# A minibinder against an archaeal siroheme decarboxylase

Target sequence, possibly a single domain of the enzyme: MKLEKKDKEILRNLQEDIPLTKEPFKEIAKRVGIEEEELFRRIERLIKLGIIRKFGLRIDVNKVGFSSTLIGMKVPEEQLDLVAKETCKYEFVTHCYAREGEYNLWITAIGETDEINDFIKKLEEKYEILNLPVEKRYKIRVKFDA

Starting binder: QTLEEDLLAAFRRYAKAGLRAAREGASQSRYLALHREQWRRVEEILRRHGREPTEEKIARLHRRFGFELEAFRFRVQ

Modelled complex:
Amino acid sequence: MKLEKKDKEILRNLQEDIPLTKEPFKEIAKRVGIEEEELFRRIERLIKLGIIRKFGLRIDVNKVGFSSTLIGMKVPEEQLDLVAKETCKYEFVTHCYAREGEYNLWITAIGETDEINDFIKKLEEKYEILNLPVEKRYKIRVKFDA
Amino acid sequence: QTLEEDLLAAFRRYAKAGLRAAREGASQSRYLALHREQWRRVEEILRRHGREPTEEKIARLHRRFGFELEAFRFRVQ
């Protein structure tokens, strides 16, 4: 499927940082010369087509005093699905995935330091874990060239 | 409460809401609603503390607390 010229303009503007204003999409619509409502319709279609993956916030959570960590766990295979399901119930757990290997359950956690520390202590009582706090984040920008 | 304490609390609340939205696979409209709500909240906090809520000032505060809007993360094909 070929993208319309206007869709390519929208994609180019979206690969830059979204303008940090009260009405960021009104600003983008002005830049590409369309109404804000048309901009939203085109973005929604591009998301449905899989051309645009997601829209969201980029948050450096350390600047608001949150902790971020990656936790690897050694979980017996017969318990893996149950432990993963229970672990994912915690609000501060953002990702949870299984891998082959000794450390076969991997968790990312972002949230209040005390909550994460208590969670880690609870896990250490039952499992061997590897706790890898995130201190630096390197960003690689992926640009769409239509 | 001091201006700094009120701002920190607001941005912590915003961070929690943003992380929840990401976990739930929220649409662009939800992220935009969160942004508008936060912008209004920062405006109100500034006014309450006798500060003029200019767009430049509020944008600077967002960056100071580690927030930017990101349209997309494209997968490398």

The binder has 77 residues, forming three helices, a short strand and a tail. Helix 1 lies against target Ile59, Val64, Phe66 and Glu112. Helix 2 meets target Phe25, Phe40 and Phe55, and joins helix 3 at the target loop from Leu20 to Glu23. The binder's strand pairs with the target strand around Gly56 and Arg58.

All structures and outcomes here come from computation, and no affinity has been measured. Each variant is built from, and compared with, the best design so far.

## The tail and helix 3

Changing Arg12 to Ile in helix 1 and Phe74 to Leu in the tail is predicted to be neutral, and the starting design stays. Ile12 still touches target Phe66 but loses the arginine's contacts with target Val64 and its salt bridge to target Glu112. Leu74 gains a backbone hydrogen bond to target Ile51 and rests against target Arg53, so losses and gains may cancel.

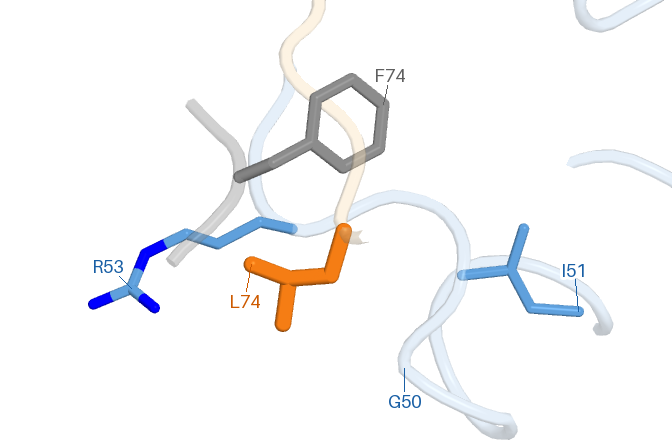
Phe74 to Leu near target Ile51 and Arg53, with the old binder laid onto the new pose, the old side chain gray, the new one orange and target residues blue. Each close-up shows one of several predicted models, with close polar atoms joined by dashes; some don't hold up in repeat predictions, and the text doesn't count them.

Glu55 to Ser, in helix 3, is also predicted to be neutral and is not kept. Serine hardly reaches target Thr21, which the glutamate lay against, suggesting that this contact contributes little.

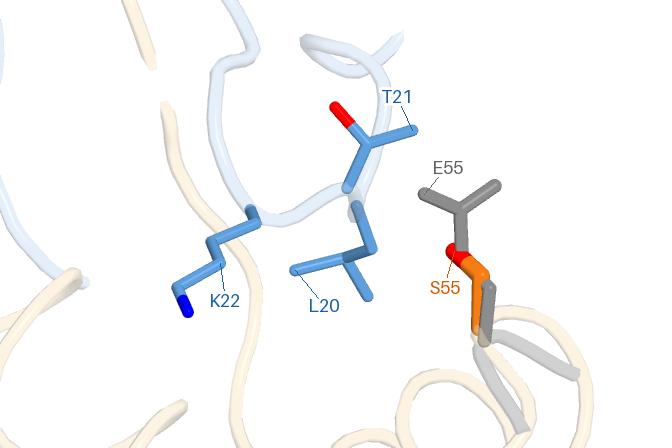
Glu55 to Ser beside target Leu20, Thr21 and Lys22.

## The strand and neighboring helices

With Glu70 to Val in the strand, the variant is expected to be a stronger binder and becomes the best design so far. The salt bridge to target Arg58 goes, but valine still leans on that residue, keeps the backbone hydrogen bond to target Gly56 and now nestles against the glycine too. Beta-branched side chains favor strands, which may steady the pairing. Other contacts shift as well, with binder Leu19 reaching target Ile59.

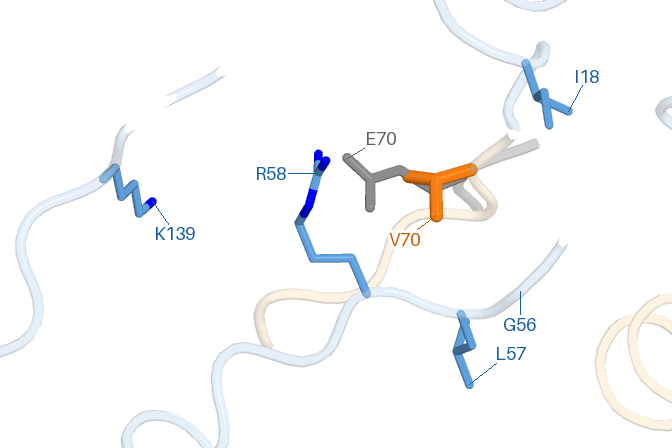
Glu70 to Val beside target Gly56, Leu57 and Arg58.

Gly66 to Ala, in the loop before the strand, is predicted to be deleterious and is dropped. The backbone hydrogen bond to target Asp60 survives and the methyl group touches that residue, but binder Leu19 loses target Ile59 and binder Leu32 loses target Pro24. The turn may need a backbone geometry that glycine adopts more easily.

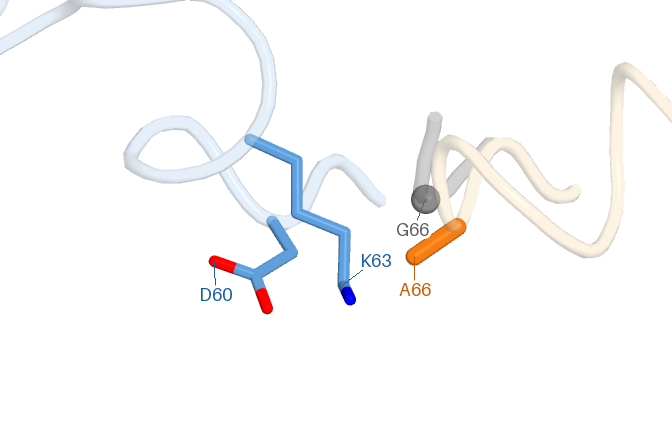
Gly66 to Ala near target Asp60 and Lys63.

Combining Arg36 to Met in helix 2 with Arg63 to Ile in helix 3 gives what is expected to be a weaker binder, so neither is kept. Met36 still lies against target Glu23 but cannot form the salt bridge, while Ile63 retains contact with target Leu20. The lost charge pair is a plausible cause, though neither change is tested alone.

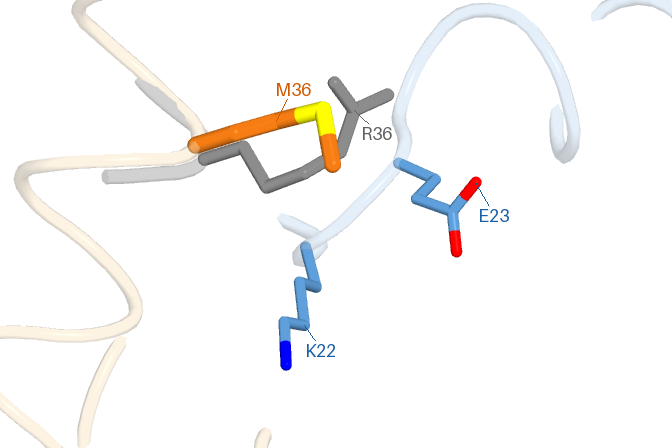
Arg36 to Met beside target Lys22 and Glu23.

Glu68 to Tyr in the strand, with Val76 to Leu in the tail, is predicted to be neutral and is set aside. Tyrosine keeps the backbone hydrogen bond to target Arg58 and trades salt bridges with target Arg58 and Arg141 for ring contacts with target Leu20 and Arg58. It also removes a negative charge near target Asp17. Neither residue at position 76 touches the target steadily.

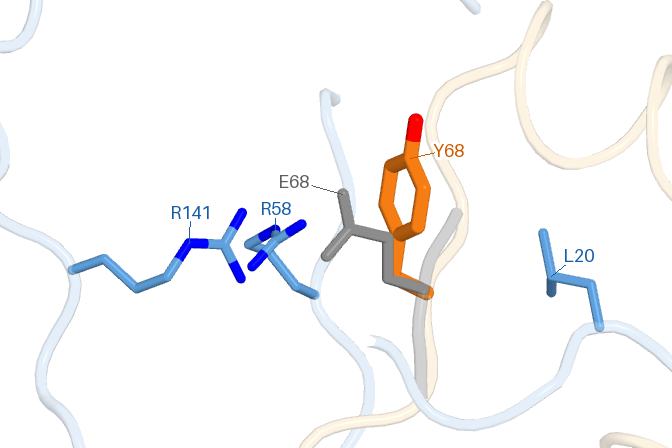
Glu68 to Tyr among target Leu20, Arg58 and Arg141.

Arg63 to Ser in helix 3, with Leu69 to Val in the strand, is predicted to be deleterious and is discarded. Serine only grazes target Leu20, where the arginine rested. Val69 meets target Leu20 and Pro24 instead of target Ile18 and Phe55, and binder Phe67 loses target Leu57. Both side chains are shorter and may fill the interface less well.

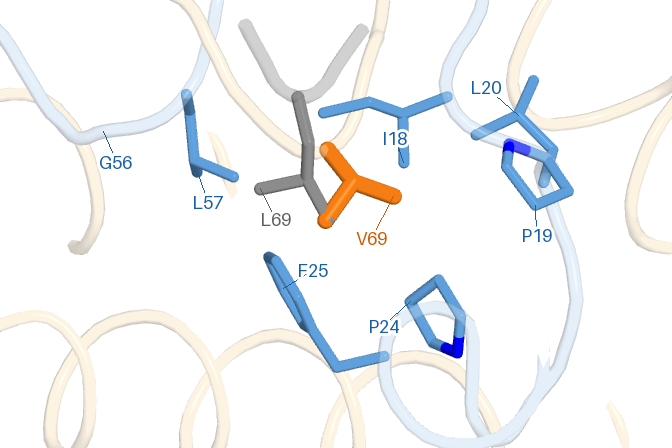
Leu69 to Val near target Ile18, Leu20 and Pro24.

## The hydrophobic faces of the helices

After Leu32 to Glu in helix 2 and Glu55 to Arg in helix 3, the variant is expected to be a much weaker binder and is dropped. Leu32 sat among target Pro24, Phe25, Phe40 and Phe55. Glutamate keeps Phe25 and Phe40 but brings a charge into this oily patch, close to the like charge of target Glu36. Arg55 touches target Thr21 as before. The charge at position 32 looks costly, but the two effects are not separated.

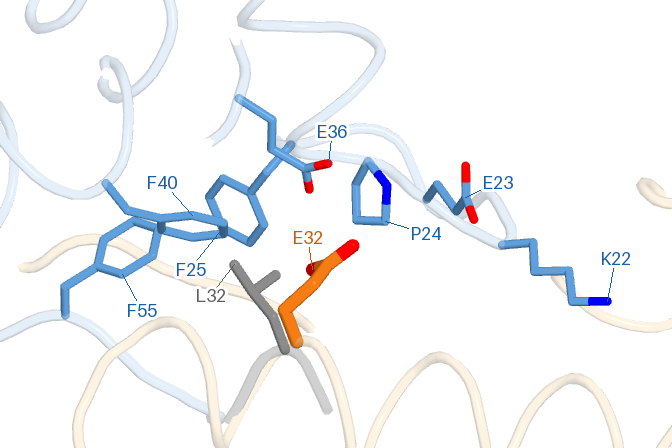
Leu32 to Glu among target Phe25, Glu36, Phe40 and Phe55.

Leu8 to Val, early in helix 1, is predicted to be neutral and is not adopted. The shorter side chain loses steady contact with target Val64, apparently a dispensable interaction.

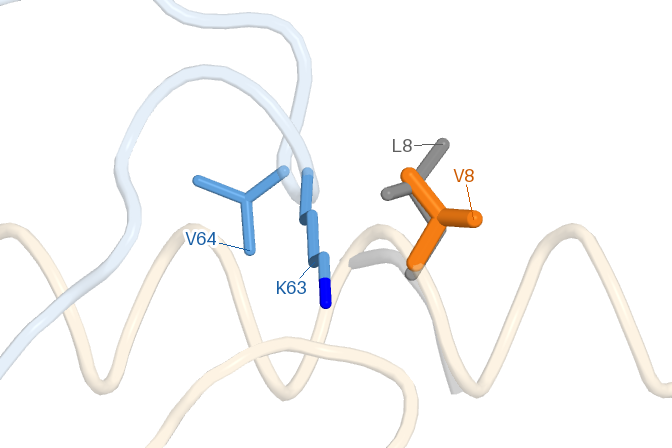
Leu8 to Val near target Lys63 and Val64.

Gly18 to Phe, in the middle of helix 1, is predicted to be strongly deleterious, so glycine stays. The ring presses on target Leu57 and Ile59, which glycine only brushed. However, binder Ala15 loses target Ile59, and binder Gln28 and Tyr31 lose target Phe55 and Gly56 respectively. The added bulk probably props the helices away from the target.

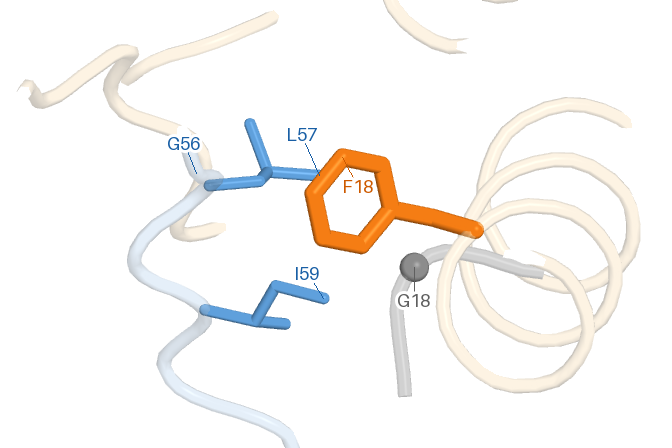
Gly18 to Phe against target Gly56, Leu57 and Ile59.

Phe65 to Leu at the end of helix 3, together with Phe67 to Asp in the strand, is expected to give a far weaker binder and is rejected. Leu65 scarcely reaches target Val64, and Asp67 gives up the ring's contacts with target Leu57, Ile59 and Val64. The whole binder shifts, and helix 1 loses contacts too. This nonpolar surface seems to need hydrophobic cover, though the cost cannot be divided between the changes.

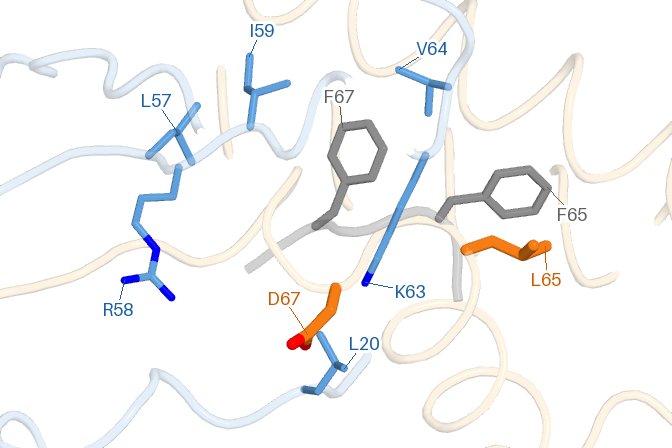
Phe67 to Asp and Phe65 to Leu near target Leu57, Ile59 and Val64.

For Ala15 to Arg in helix 1, the change is predicted to be strongly deleterious and is not kept. Alanine fitted against target Ile59 and Phe66. Arginine gains a salt bridge to target Glu112 but loses Ile59, while binder Arg12 loses its hydrogen bond to target Val64 and its contact with target Phe66. The space is probably too tight for a long, charged side chain.

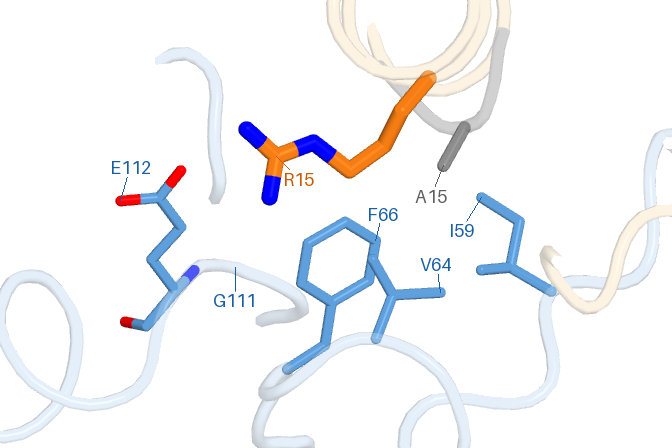
Ala15 to Arg among target Ile59, Phe66 and Glu112.

## Around the target's loops

Arg23 to Lys at the end of helix 1, with Gln28 to Val in helix 2, is predicted to be beneficial, and this variant becomes the best design so far. Lysine keeps the hydrogen bonds to the backbone of target Cys88 and Val93 and adds one to that of target Tyr90. Val28 retains target Phe40 and Phe55 and also reaches target Phe25. An amine suits backbone carbonyls and valine suits aromatic rings, so either change or both could be responsible.

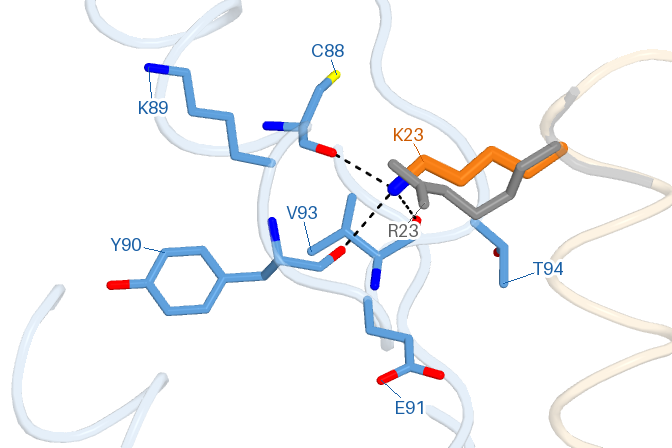
Arg23 to Lys beside target Cys88, Tyr90 and Val93.

A variant with Arg20 to Gly in helix 1 and Trp39 to Lys in helix 2 is expected to be a much weaker binder and is dropped. Arg20 only skimmed target Glu91, and glycine makes no steady contact. Tryptophan covered target Leu20, Thr21 and Lys22, whereas lysine touches only the positively charged Lys22. Losing that broad ring may hurt, but glycine could also destabilize helix 1.

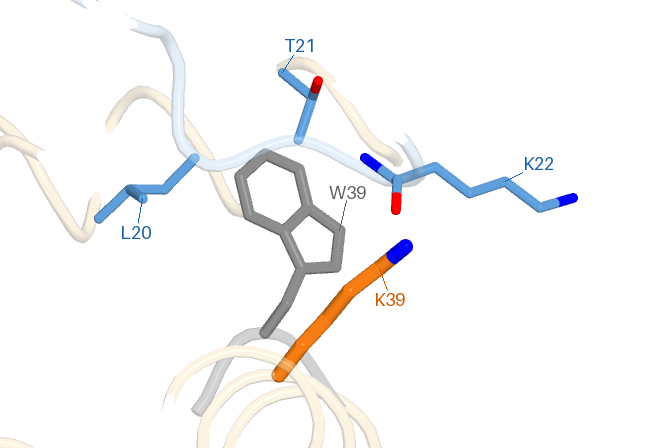
Trp39 to Lys beside target Leu20, Thr21 and Lys22.

Arg20 to His in helix 1, with Phe65 to Tyr in helix 3, is predicted to be neutral and is not adopted. Histidine loses the already marginal contact with target Glu91, and tyrosine lies on target Val64 much as phenylalanine did.

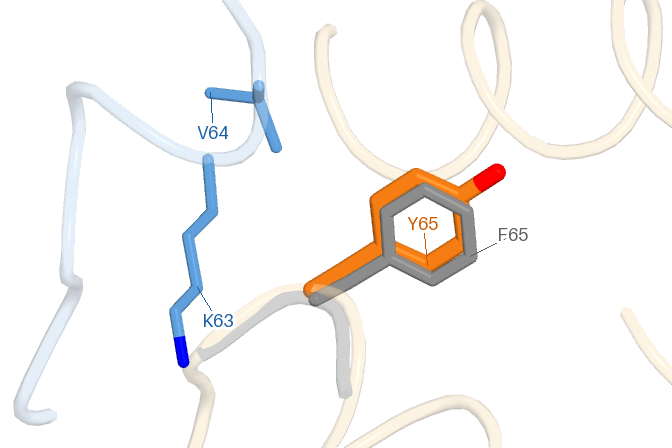
Phe65 to Tyr near target Lys63 and Val64.

## Along the edges of the interface

Glu68 to Met, in the strand, is predicted to be neutral, so glutamate stays. Methionine preserves the backbone hydrogen bond and side-chain contact with target Arg58. As with tyrosine, losing the salt bridge may be offset by removing the charge near target Asp17.

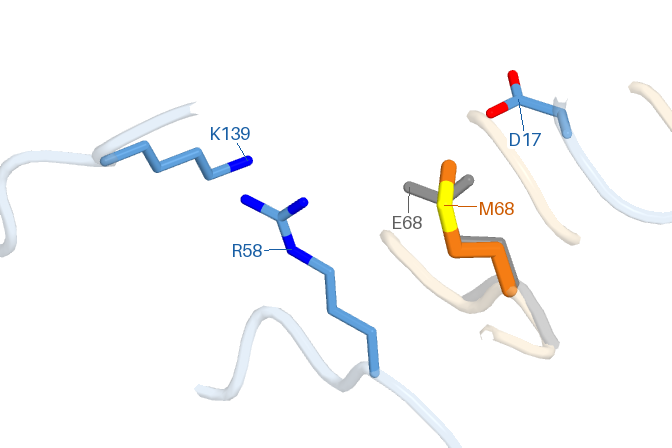
Glu68 to Met near target Asp17, Arg58 and Lys139.

Lys16 to Met in helix 1 and Glu43 to Asp in helix 2 leave predicted binding about the same, and neither is carried forward. Met16 still touches target Phe66 and exchanges the salt bridge to target Glu112 for contact with target Glu91. The shorter Asp43 no longer pairs with target Lys22. Neither salt bridge appears essential.

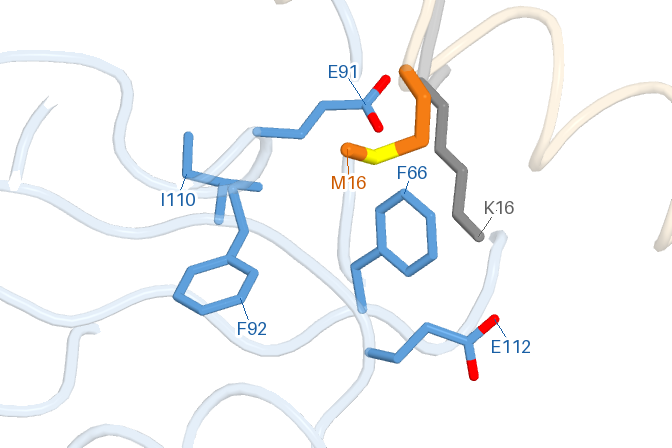
Lys16 to Met near target Phe66, Glu91 and Glu112.

Glu55 to Tyr, in helix 3, is predicted to be neutral and is set aside. The ring makes no steady contact and target Thr21 is lost, again with little consequence, as with serine.

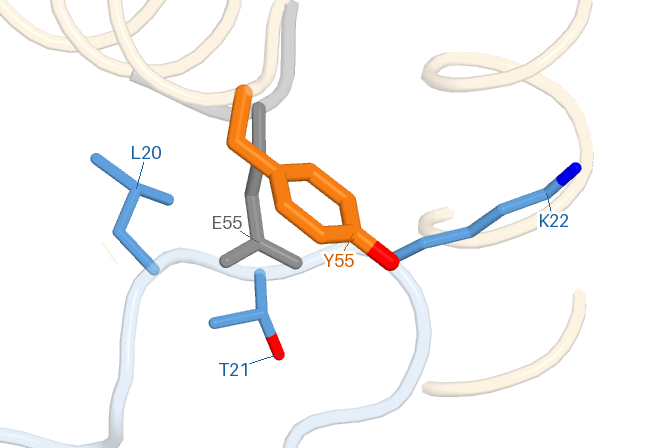
Glu55 to Tyr near target Leu20, Thr21 and Lys22.

In the tail, Arg73 to Gly with Phe74 to Leu is predicted to be neutral and is not kept. Glycine only brushes target Ile51 and Phe144, where arginine rested, and leucine takes over the contact with target Arg53. These tail side chains seem to matter little.

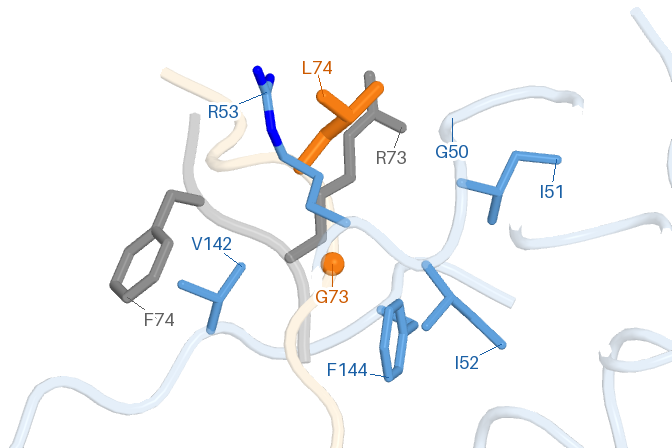
Arg73 to Gly and Phe74 to Leu near target Ile51, Arg53 and Phe144.

## What this target wants from a binder

The best design overall carries Arg23 to Lys, Gln28 to Val and Glu70 to Val. It is expected to be a much stronger binder than the starting design, and its interface is modelled with confidence.

Final sequence: QTLEEDLLAAFRRYAKAGLRAAKEGASVSRYLALHREQWRRVEEILRRHGREPTEEKIARLHRRFGFELVAFRFRVQ

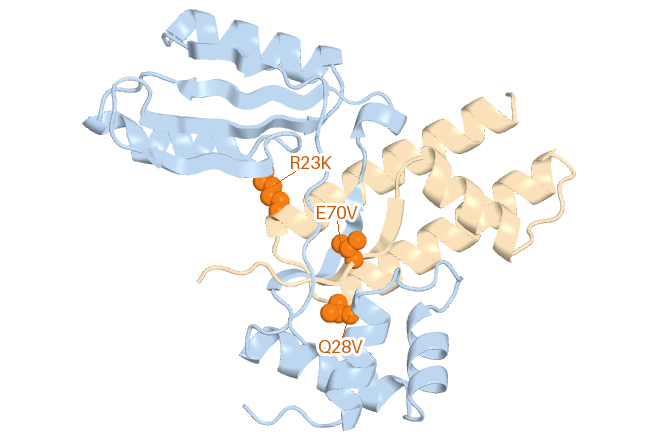
The final complex, with the target pale blue, the binder pale orange and the side chains that differ from the start as orange spheres.

The predictions favor a binder strand paired with the target around Gly56 and Arg58, with valine at binder position 70 and glycine at 66. They also favor small residues at binder positions 15 and 18, where helix 1 approaches target Leu57, Ile59 and Phe66.

Support for the other preferences comes from paired changes and is less certain. It points to hydrophobic binder residues at 28 and 32 against the target's phenylalanine cluster, Phe67 and Leu69 on the strand, and Trp39 over the target's Leu20 loop. Among polar contacts, it favors binder Lys23 against the backbone around target Tyr90, and binder Arg36 opposite target Glu23.

Binder positions 8, 12, 16, 43, 55, 68 and the tail appear tolerant of the changes tried. The predictions argue against bulk where helix 1 sits close to the target, charges in the nonpolar patches, and gaining a salt bridge at the expense of a snug fit.